# Tuning a nanobody against a thioredoxin family protein

The target is a thioredoxin family protein, or possibly one domain of it: MDIKILGTGCCNCLRLEVLVLEVLDELRVRGATVEKVADERTMSYFLVGDSPPGLVINGELVSAGRVPSKSEISRWITKVMGEIEHE

The starting nanobody, numbered sequentially along its chain: QVQLVESGGGLVQAGGSLRLSCAASGRISDFSYVGWFRQAPGKERDIVAAILSVADRTYYADSVKGRFTISRDNAKNTVYLQMNSLKPEDTAVYYCNAERFYRDSDDPEDSWGQGTQVTVSS

Computed backbone of the complex, before any changes:
């Protein structure tokens, strides 16, 4: 599971990182990577340059321009965990 | 219900050091993070550094990486910000902040201190 947080240096970027890490810990996810990304090329590719933070899970942008709820993030990660277990 | 009190601000020459303290009236480990924000005159309040309870991670703004260090002492319910190699651009009111996120609620619980002035002269 590859998780990218698009944007740095903002309070919402911090809040998003905290929420993601708490969900991964609570769900006991193993082998997940969390990377903070702020380069303009990646931000522009996902159309997040004007609206940080962005949340990308396994290459799919699931949220931009807001901090998702903890329950939203939990649902997205749980869905990906089910896909990994079937492989 | 949790009160945060900052201390340690003051006037210092460029290149100098200060250590800020944020004392909490309750357990700091109960928060999702405890962090420091700063606001310079005419500017927005910006994140400086935070210490996360999950995974014992730290967060630093790019402008302070390598110069500032955040730490905590759970026995004293205190979070510290060690500020080294201070620059005039670091002049601001520094605020301690703590937030708690709940899985079954979208309303975070947060607390802010009153702020402590840091002034860095050239």
């Amino acid at each position: 599971m590859d998780i990218k947080i698009l944007g740095t240096g903002c309070c919402n970027c911090l809040r998003l990182e905290v929420l993601v890490l708490e969900v991964l810990d609570e769900l006991r996810v193993r082998g997940a990577t969390v990377e903070k990304v702020a380069d303009e090329r990646t931000m522009s590719y996902f159309l997040v340059g004007d609206s940080p933070p962005g949340l990308v899970i396994n290459g799919e942008l699931v949220s931009a321009g807001r901090v998702p709820s903890k329950s939203e993030i939990s649902r997205w990660i749980t869905k990906v965990m089910g896909e990994i277990e079937h492989e | 219900q949790v009160q945060l009190v900052e201390s340690g601000g003051g006037l210092v020459q460029a290149g100098g050091s200060l250590r800020l303290s944020c004392a909490a009236s309750g357990r700091i480990s109960d928060f999702s993070y405890v962090g420091w924000f700063r606001q310079a005159p005419g500017k927005e309040r910006d994140i400086v550094a935070a210490i996360l309870s999950v995974a014992d991670r730290t967060y630093y703004a790019d402008s302070v990486k390598g110069r500032f260090t955040i730490s905590r002492d759970n026995a004293k319910n205190t979070v510290y910000l060690q500020m080294n190699s201070l620059k005039p651009e670091d002049t601001a009111v520094y605020y301690c902040n703590a937030e708690r996120f709940y899985r079954d609620s979208d309303d975070p619980e947060d607390s802010w201190g009153q702020g402590t002035q840091v002034t860095v002269s050239s």

All structures and binding changes here are computational predictions, not experimental observations.

## 1. R103→Y

R103, in the binder's CDR3, only grazes target E26, K70 and S71. Tyrosine here brings a predicted gain and becomes the running best.

Y103 hydrogen-bonds to target E26, packs against E26, K70 and S74, and reaches S71 with a backbone hydrogen bond, while binder I47 loses touch with target C10. A rigid ring with a polar tip probably settles between these helices better than a flexible arginine.

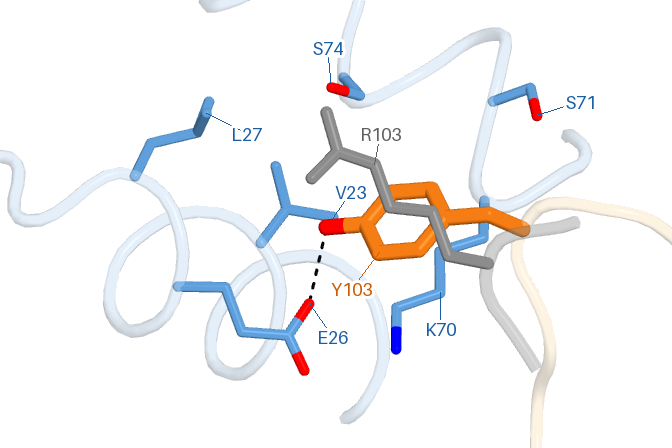
R103→Y near target E26, K70, S71 and S74, with the old side chain gray, the new one orange and target residues blue. Each close-up shows one of several predicted models, with close polar atoms joined by dashes; the description keeps to bonds found in a majority of the models.

## 2. Y103→N

Asparagine replaces the tyrosine that spans target E26, K70, S71 and S74. The change is computed to be unfavorable.

N103 keeps the K70 contact and the backbone bond to S71 but loses E26 and S74. Although polar, it seems too short to bridge the site, so Y103 stays.

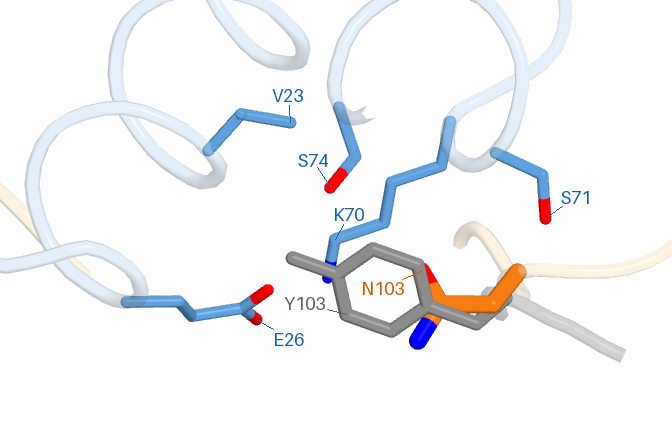
Y103→N beside target E26, K70, S71 and S74.

## 3. A50→R/E99→Q/F101→N

Binder A50 rests on target L14, E99 forms a salt bridge with target R15, and F101 lies against target R15, V18 and L19. The predicted loss is large.

The model cannot place this variant reliably. Crowding L14, neutralizing the salt bridge and removing a hydrophobic ring could each contribute.

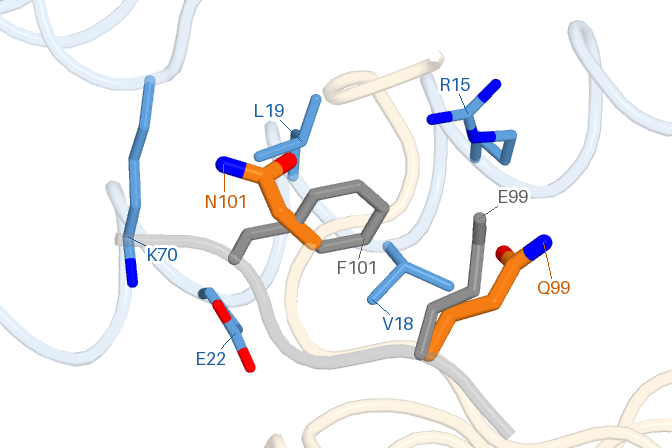
F101→N and E99→Q laid onto the earlier pose, near target R15, V18 and L19.

## 4. L52→I/Y59→R

In CDR2, L52 touches target V18 and Y59 touches target L14. The calculation favors the pair, and both join the running best.

I52 contacts target L14, E17, V18 and L21, while R59 forms a salt bridge with E17 despite the like charge of nearby target K36. Elsewhere, binder F37 reaches L14, I47 makes a backbone hydrogen bond with target G9, and D110 pairs with target R15. Better hydrophobic fit and charge matching are both plausible, but neither mutation is tested alone.

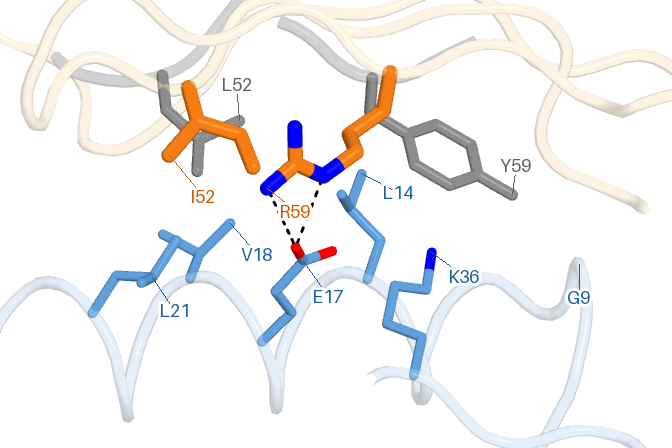
Y59→R and L52→I among target L14, E17, V18, L21 and K36.

## 5. R100→K

R100 in CDR3 has no lasting contact with the target. With lysine, predicted binding is essentially unchanged, and the running best keeps arginine.

K100 also stays clear of the target, which probably explains the tolerance, although binder I52 loses its contact with target E17.

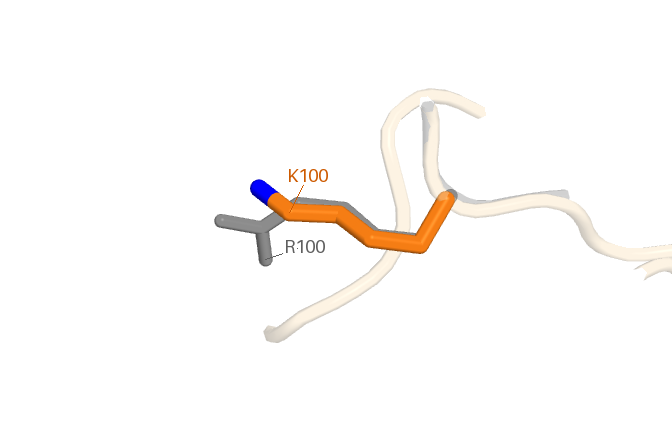
R100→K, with no target residue close enough to show.

## 6. Y33→N/Y102→H

Y33 in CDR1 covers target L14, R15 and V18, whereas Y102 in CDR3 just brushes target K70. This variant is much less likely to bind, by the model.

No dependable pose emerges. Taking a large ring off the hydrophobic patch is the likelier cause, though the histidine may share the blame.

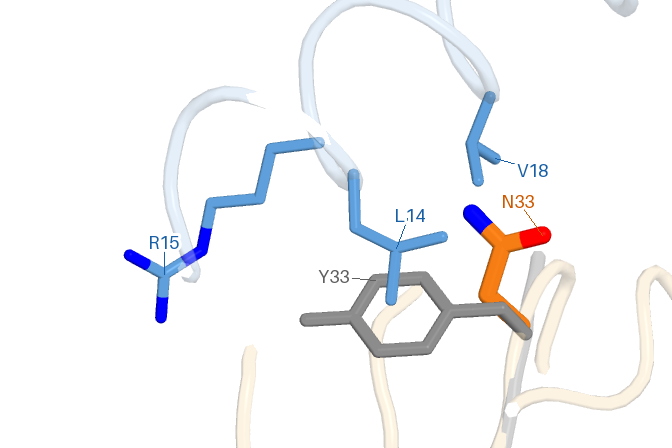
Y33→N laid onto the earlier pose, beside target L14, R15 and V18.

## 7. I52→M/R57→K/F101→L

Binder I52 contacts target L14, E17, V18 and L21; R57 leans on L21; and F101 covers R15, V18 and L19. The calculation strongly disfavors these substitutions.

K57 retains L21, but M52 loses L14 and L21, L101 loses R15, and binder R59 stops packing against E17. Each swap is chemically mild, yet together they appear to loosen the fit along the helix.

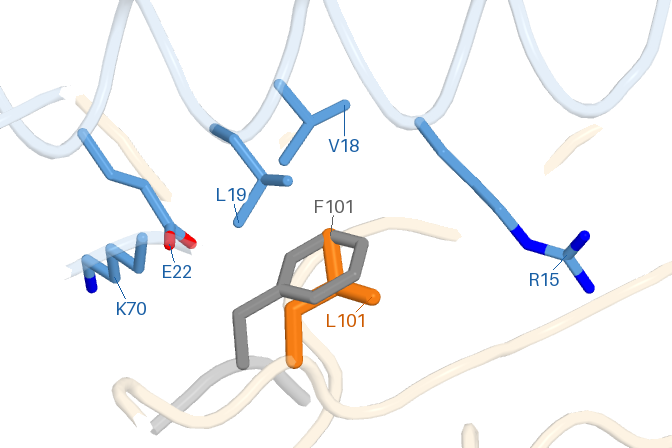
F101→L near target R15, V18 and L19.

## 8. S32→D/E99→Y

S32 in CDR1 hydrogen-bonds to target E22, and binder E99 pairs with target R15. The result is a predicted loss.

The nanobody adopts a different pose, with Y99 against target D39 and R41, hydrogen-bonding to D39, and D32 making no stable contact. Placing an acid near E22 while removing R15's partner may undermine the original arrangement.

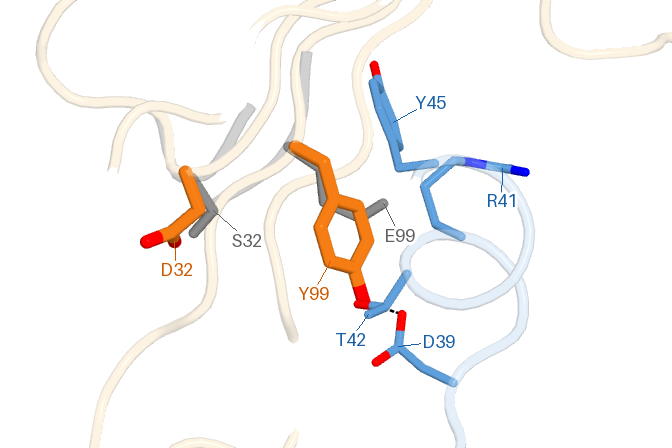
E99→Y and S32→D, with the old binder laid onto the new pose, near target D39, R41, T42 and Y45.

## 9. S32→N/Y103→L

Both binder residues hydrogen-bond to target glutamates, S32 to E22 and Y103 to E26, and the tyrosine also touches K70, S71 and S74. The pair is computed to be very unfavorable.

N32 preserves the E22 bond, but L103 has no lasting target contact. Binder R59 moves away from target K36, evidently without compensating. Suspicion falls mainly on leucine, which offers neither a ring nor a hydroxyl.

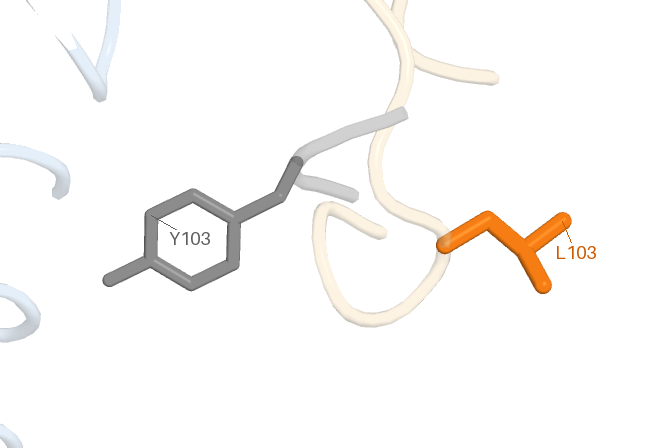
Y103→L, with the old binder laid onto the new pose and no target residue near enough to draw.

## 10. A55→G/S105→K/D110→S

A55 in CDR2 and S105 in CDR3 make no steady target contacts, while binder D110 forms a salt bridge with target R15. The variant is more likely to bind, by the model, and all three mutations enter the running best.

None of the new residues holds a target contact. The D110 bridge disappears, as do binder F37's contact with target L14 and I47's backbone bond to target G9. The contacts do not explain this gain.

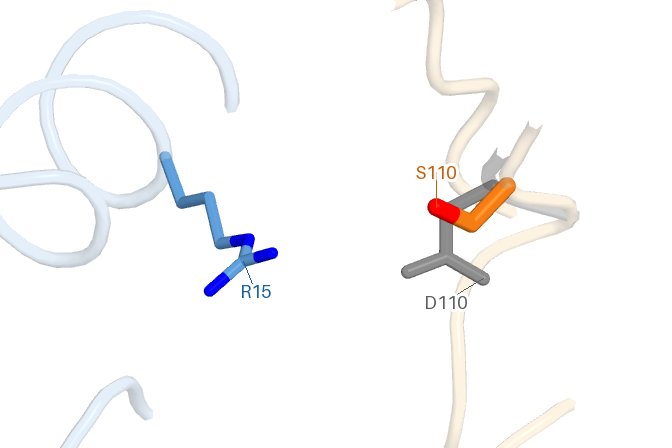
D110→S beside target R15.

## 11. S32→A/R57→I/R59→N

Binder S32 bonds to target E22, R57 rests on target L21, and R59 pairs with target E17. A large predicted loss follows.

In a changed pose, A32 merely skims target K36, I57 has no steady partner, and N59 hydrogen-bonds to the backbone of target G9. Giving up two polar anchors at once may let the nanobody slip.

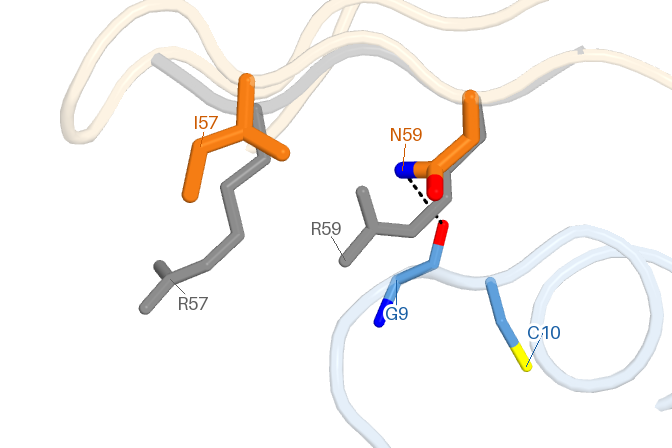
R59→N and R57→I, with the old binder laid onto the new pose, near target G9 and C10.

## 12. S32→H/E99→D/F101→Q

These mutations alter the binder's hydrogen bond to target E22, its salt bridge to R15 and its ring over R15, V18 and L19. They are heavily disfavored by the calculation.

The variant's placement is too uncertain to read contacts from. Histidine adds bulk, aspartate shortens the acid's reach and glutamine puts a polar group on a greasy surface, any of which could matter.

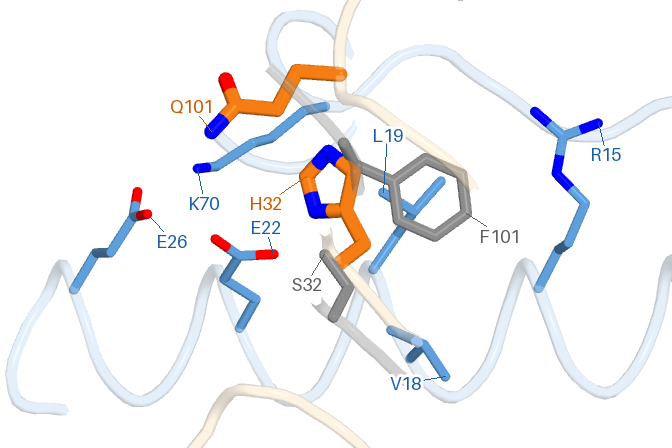
S32→H and F101→Q near target R15, V18, L19 and E22.

## 13. Y33→M/F101→I/Y103→R

Three binder rings are replaced: Y33 on target L14 and V18, F101 on R15, V18 and L19, and Y103 at E26, K70 and S71. By the model, binding becomes far less likely.

M33 keeps both neighbors, I101 loses R15, and R103 retains only E26, now through a salt bridge. That charge pair apparently cannot make up for the broad packing of the rings.

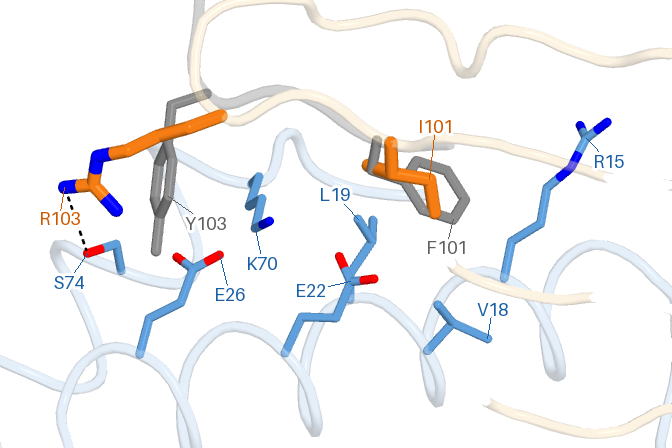
Y103→R and F101→I near target R15, V18, L19, E26 and K70.

## 14. R59→G/E99→H/Y103→F

Binder R59 and E99 form salt bridges with target E17 and R15, respectively, and Y103 hydrogen-bonds to target E26. The combination is computed to be highly unfavorable.

The model settles on no convincing pose. Both bridging charges and the hydroxyl go together, so the hydroxyl's own value remains unknown.

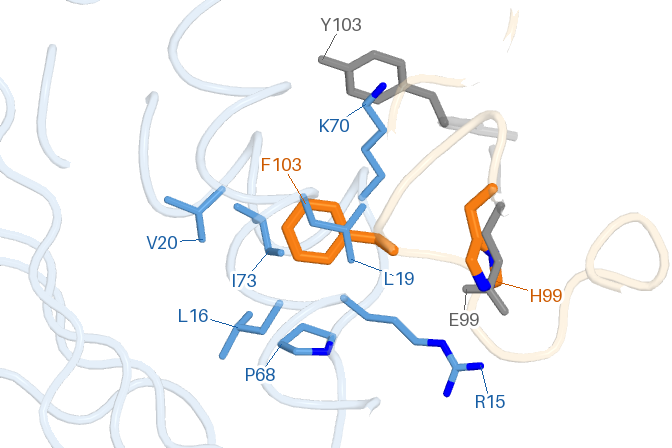
Y103→F and E99→H laid onto the earlier pose, near target R15, L19 and K70.

## 15. F101→L

This time F101, which lies over target R15, V18 and L19, changes alone. Leucine gives a predicted loss.

L101 touches the same three residues, and binder F37 and I47 regain their interactions with target L14 and G9. However, binder Y103 loses its hydrogen bond to target E26. The phenylalanine may both fill its site better and help position CDR3.

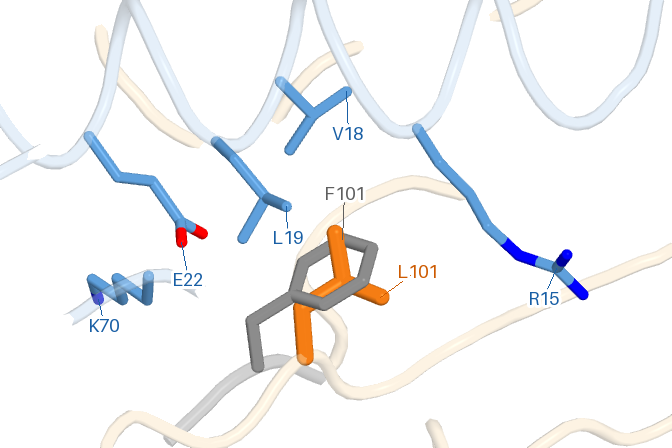
F101→L against target R15, V18 and L19.

## 16. I52→F/R59→Y/Y103→R

Binder I52 sits among target L14, E17, V18 and L21, R59 pairs with E17, and Y103 engages E26, K70 and S71. The calculation comes down firmly against this variant.

The pose shifts: F52 meets target L21, E22 and D25, Y59 meets L21, and R103 bonds to the backbone of target V67, close to the like-charged R15. Extra bulk at 52 and the loss of two anchors plausibly displace the binder.

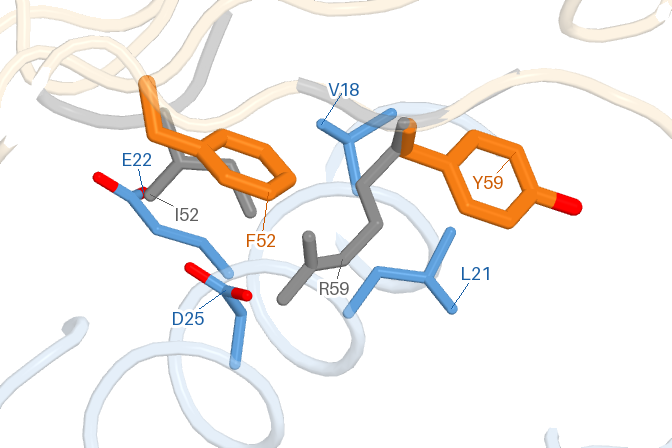
I52→F and R59→Y, with the old binder laid onto the new pose, near target V18, L21, E22 and D25.

## 17. Y33→I/R57→W

Binder Y33 covers target L14 and V18, and R57 lies against target L21. The change is computed to be unfavorable.

I33 keeps both contacts, but W57 finds no lasting partner. Binder I47 also loses target G9, and A50 loses L14. Hydrophobicity alone seems insufficient without the right shape.

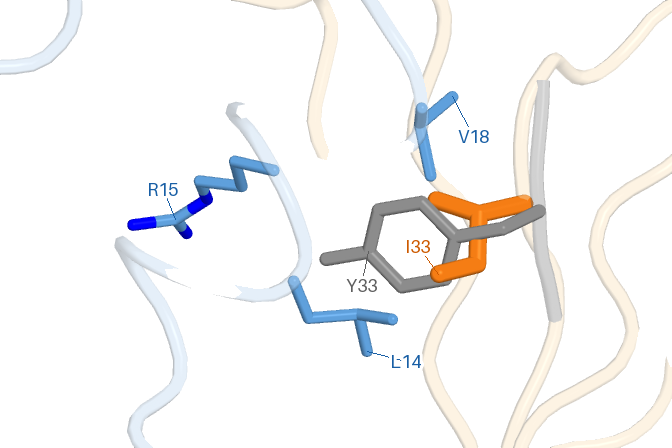
Y33→I beside target L14, R15 and V18.

## 18. S32→Y/Y102→R

Binder S32 hydrogen-bonds to target E22, while Y102 lightly touches target K70. The predicted loss is severe.

No reliable pose is found. Tyrosine may crowd the serine's site, and arginine could repel K70, but the two effects cannot be separated.

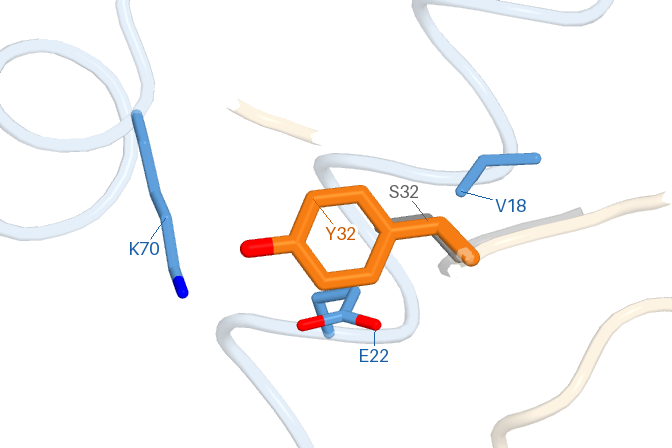
S32→Y near target V18, E22 and K70.

## What this target wants

The best design is variant 10, carrying L52→I/A55→G/Y59→R/R103→Y/S105→K/D110→S. It shows a large predicted gain over the start, with moderate confidence in its modelled interface.

Its sequence: QVQLVESGGGLVQAGGSLRLSCAASGRISDFSYVGWFRQAPGKERDIVAAIISVGDRTRYADSVKGRFTISRDNAKNTVYLQMNSLKPEDTAVYYCNAERFYYDKDDPESSWGQGTQVTVSS

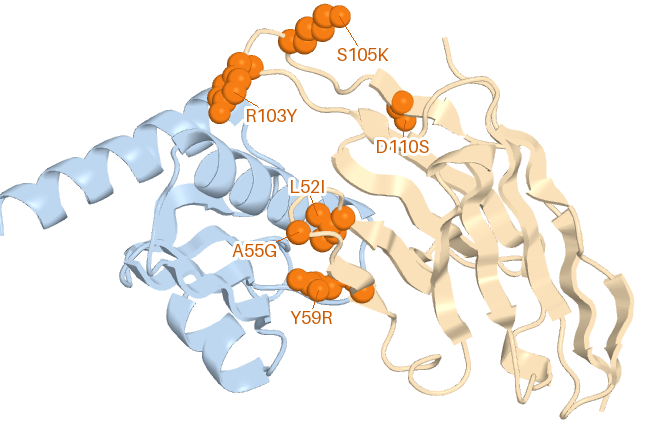
The final complex, with the target pale blue, the binder pale orange and side chains that differ from the start as orange spheres.

The predictions favor close hydrophobic packing along the target helix bearing L14, V18, L19 and L21. The binder supplies rings at Y33 and F101, a small A50 and a branched I52, supported by V54 and R57 on L21 and by framework F37 and I47 around target G9, C11 and L14.

Around that patch, they favor matched polar partners: binder R59 for target E17, E99 for R15, a small hydrogen-bonding S32 for E22, and Y103 for E26 and K70. Single mutations support Y103 and F101 most directly; the other preferences are inferred from combined changes or contacts alone.

The calculations argue against replacing the interface rings, adding bulk at 32, 50 or 52, and disturbing the charge pairs at 59 and 99. The binder's non-contacting positions 55, 100 and 105 appear more forgiving, and its salt bridge from 110 is dispensable in the model.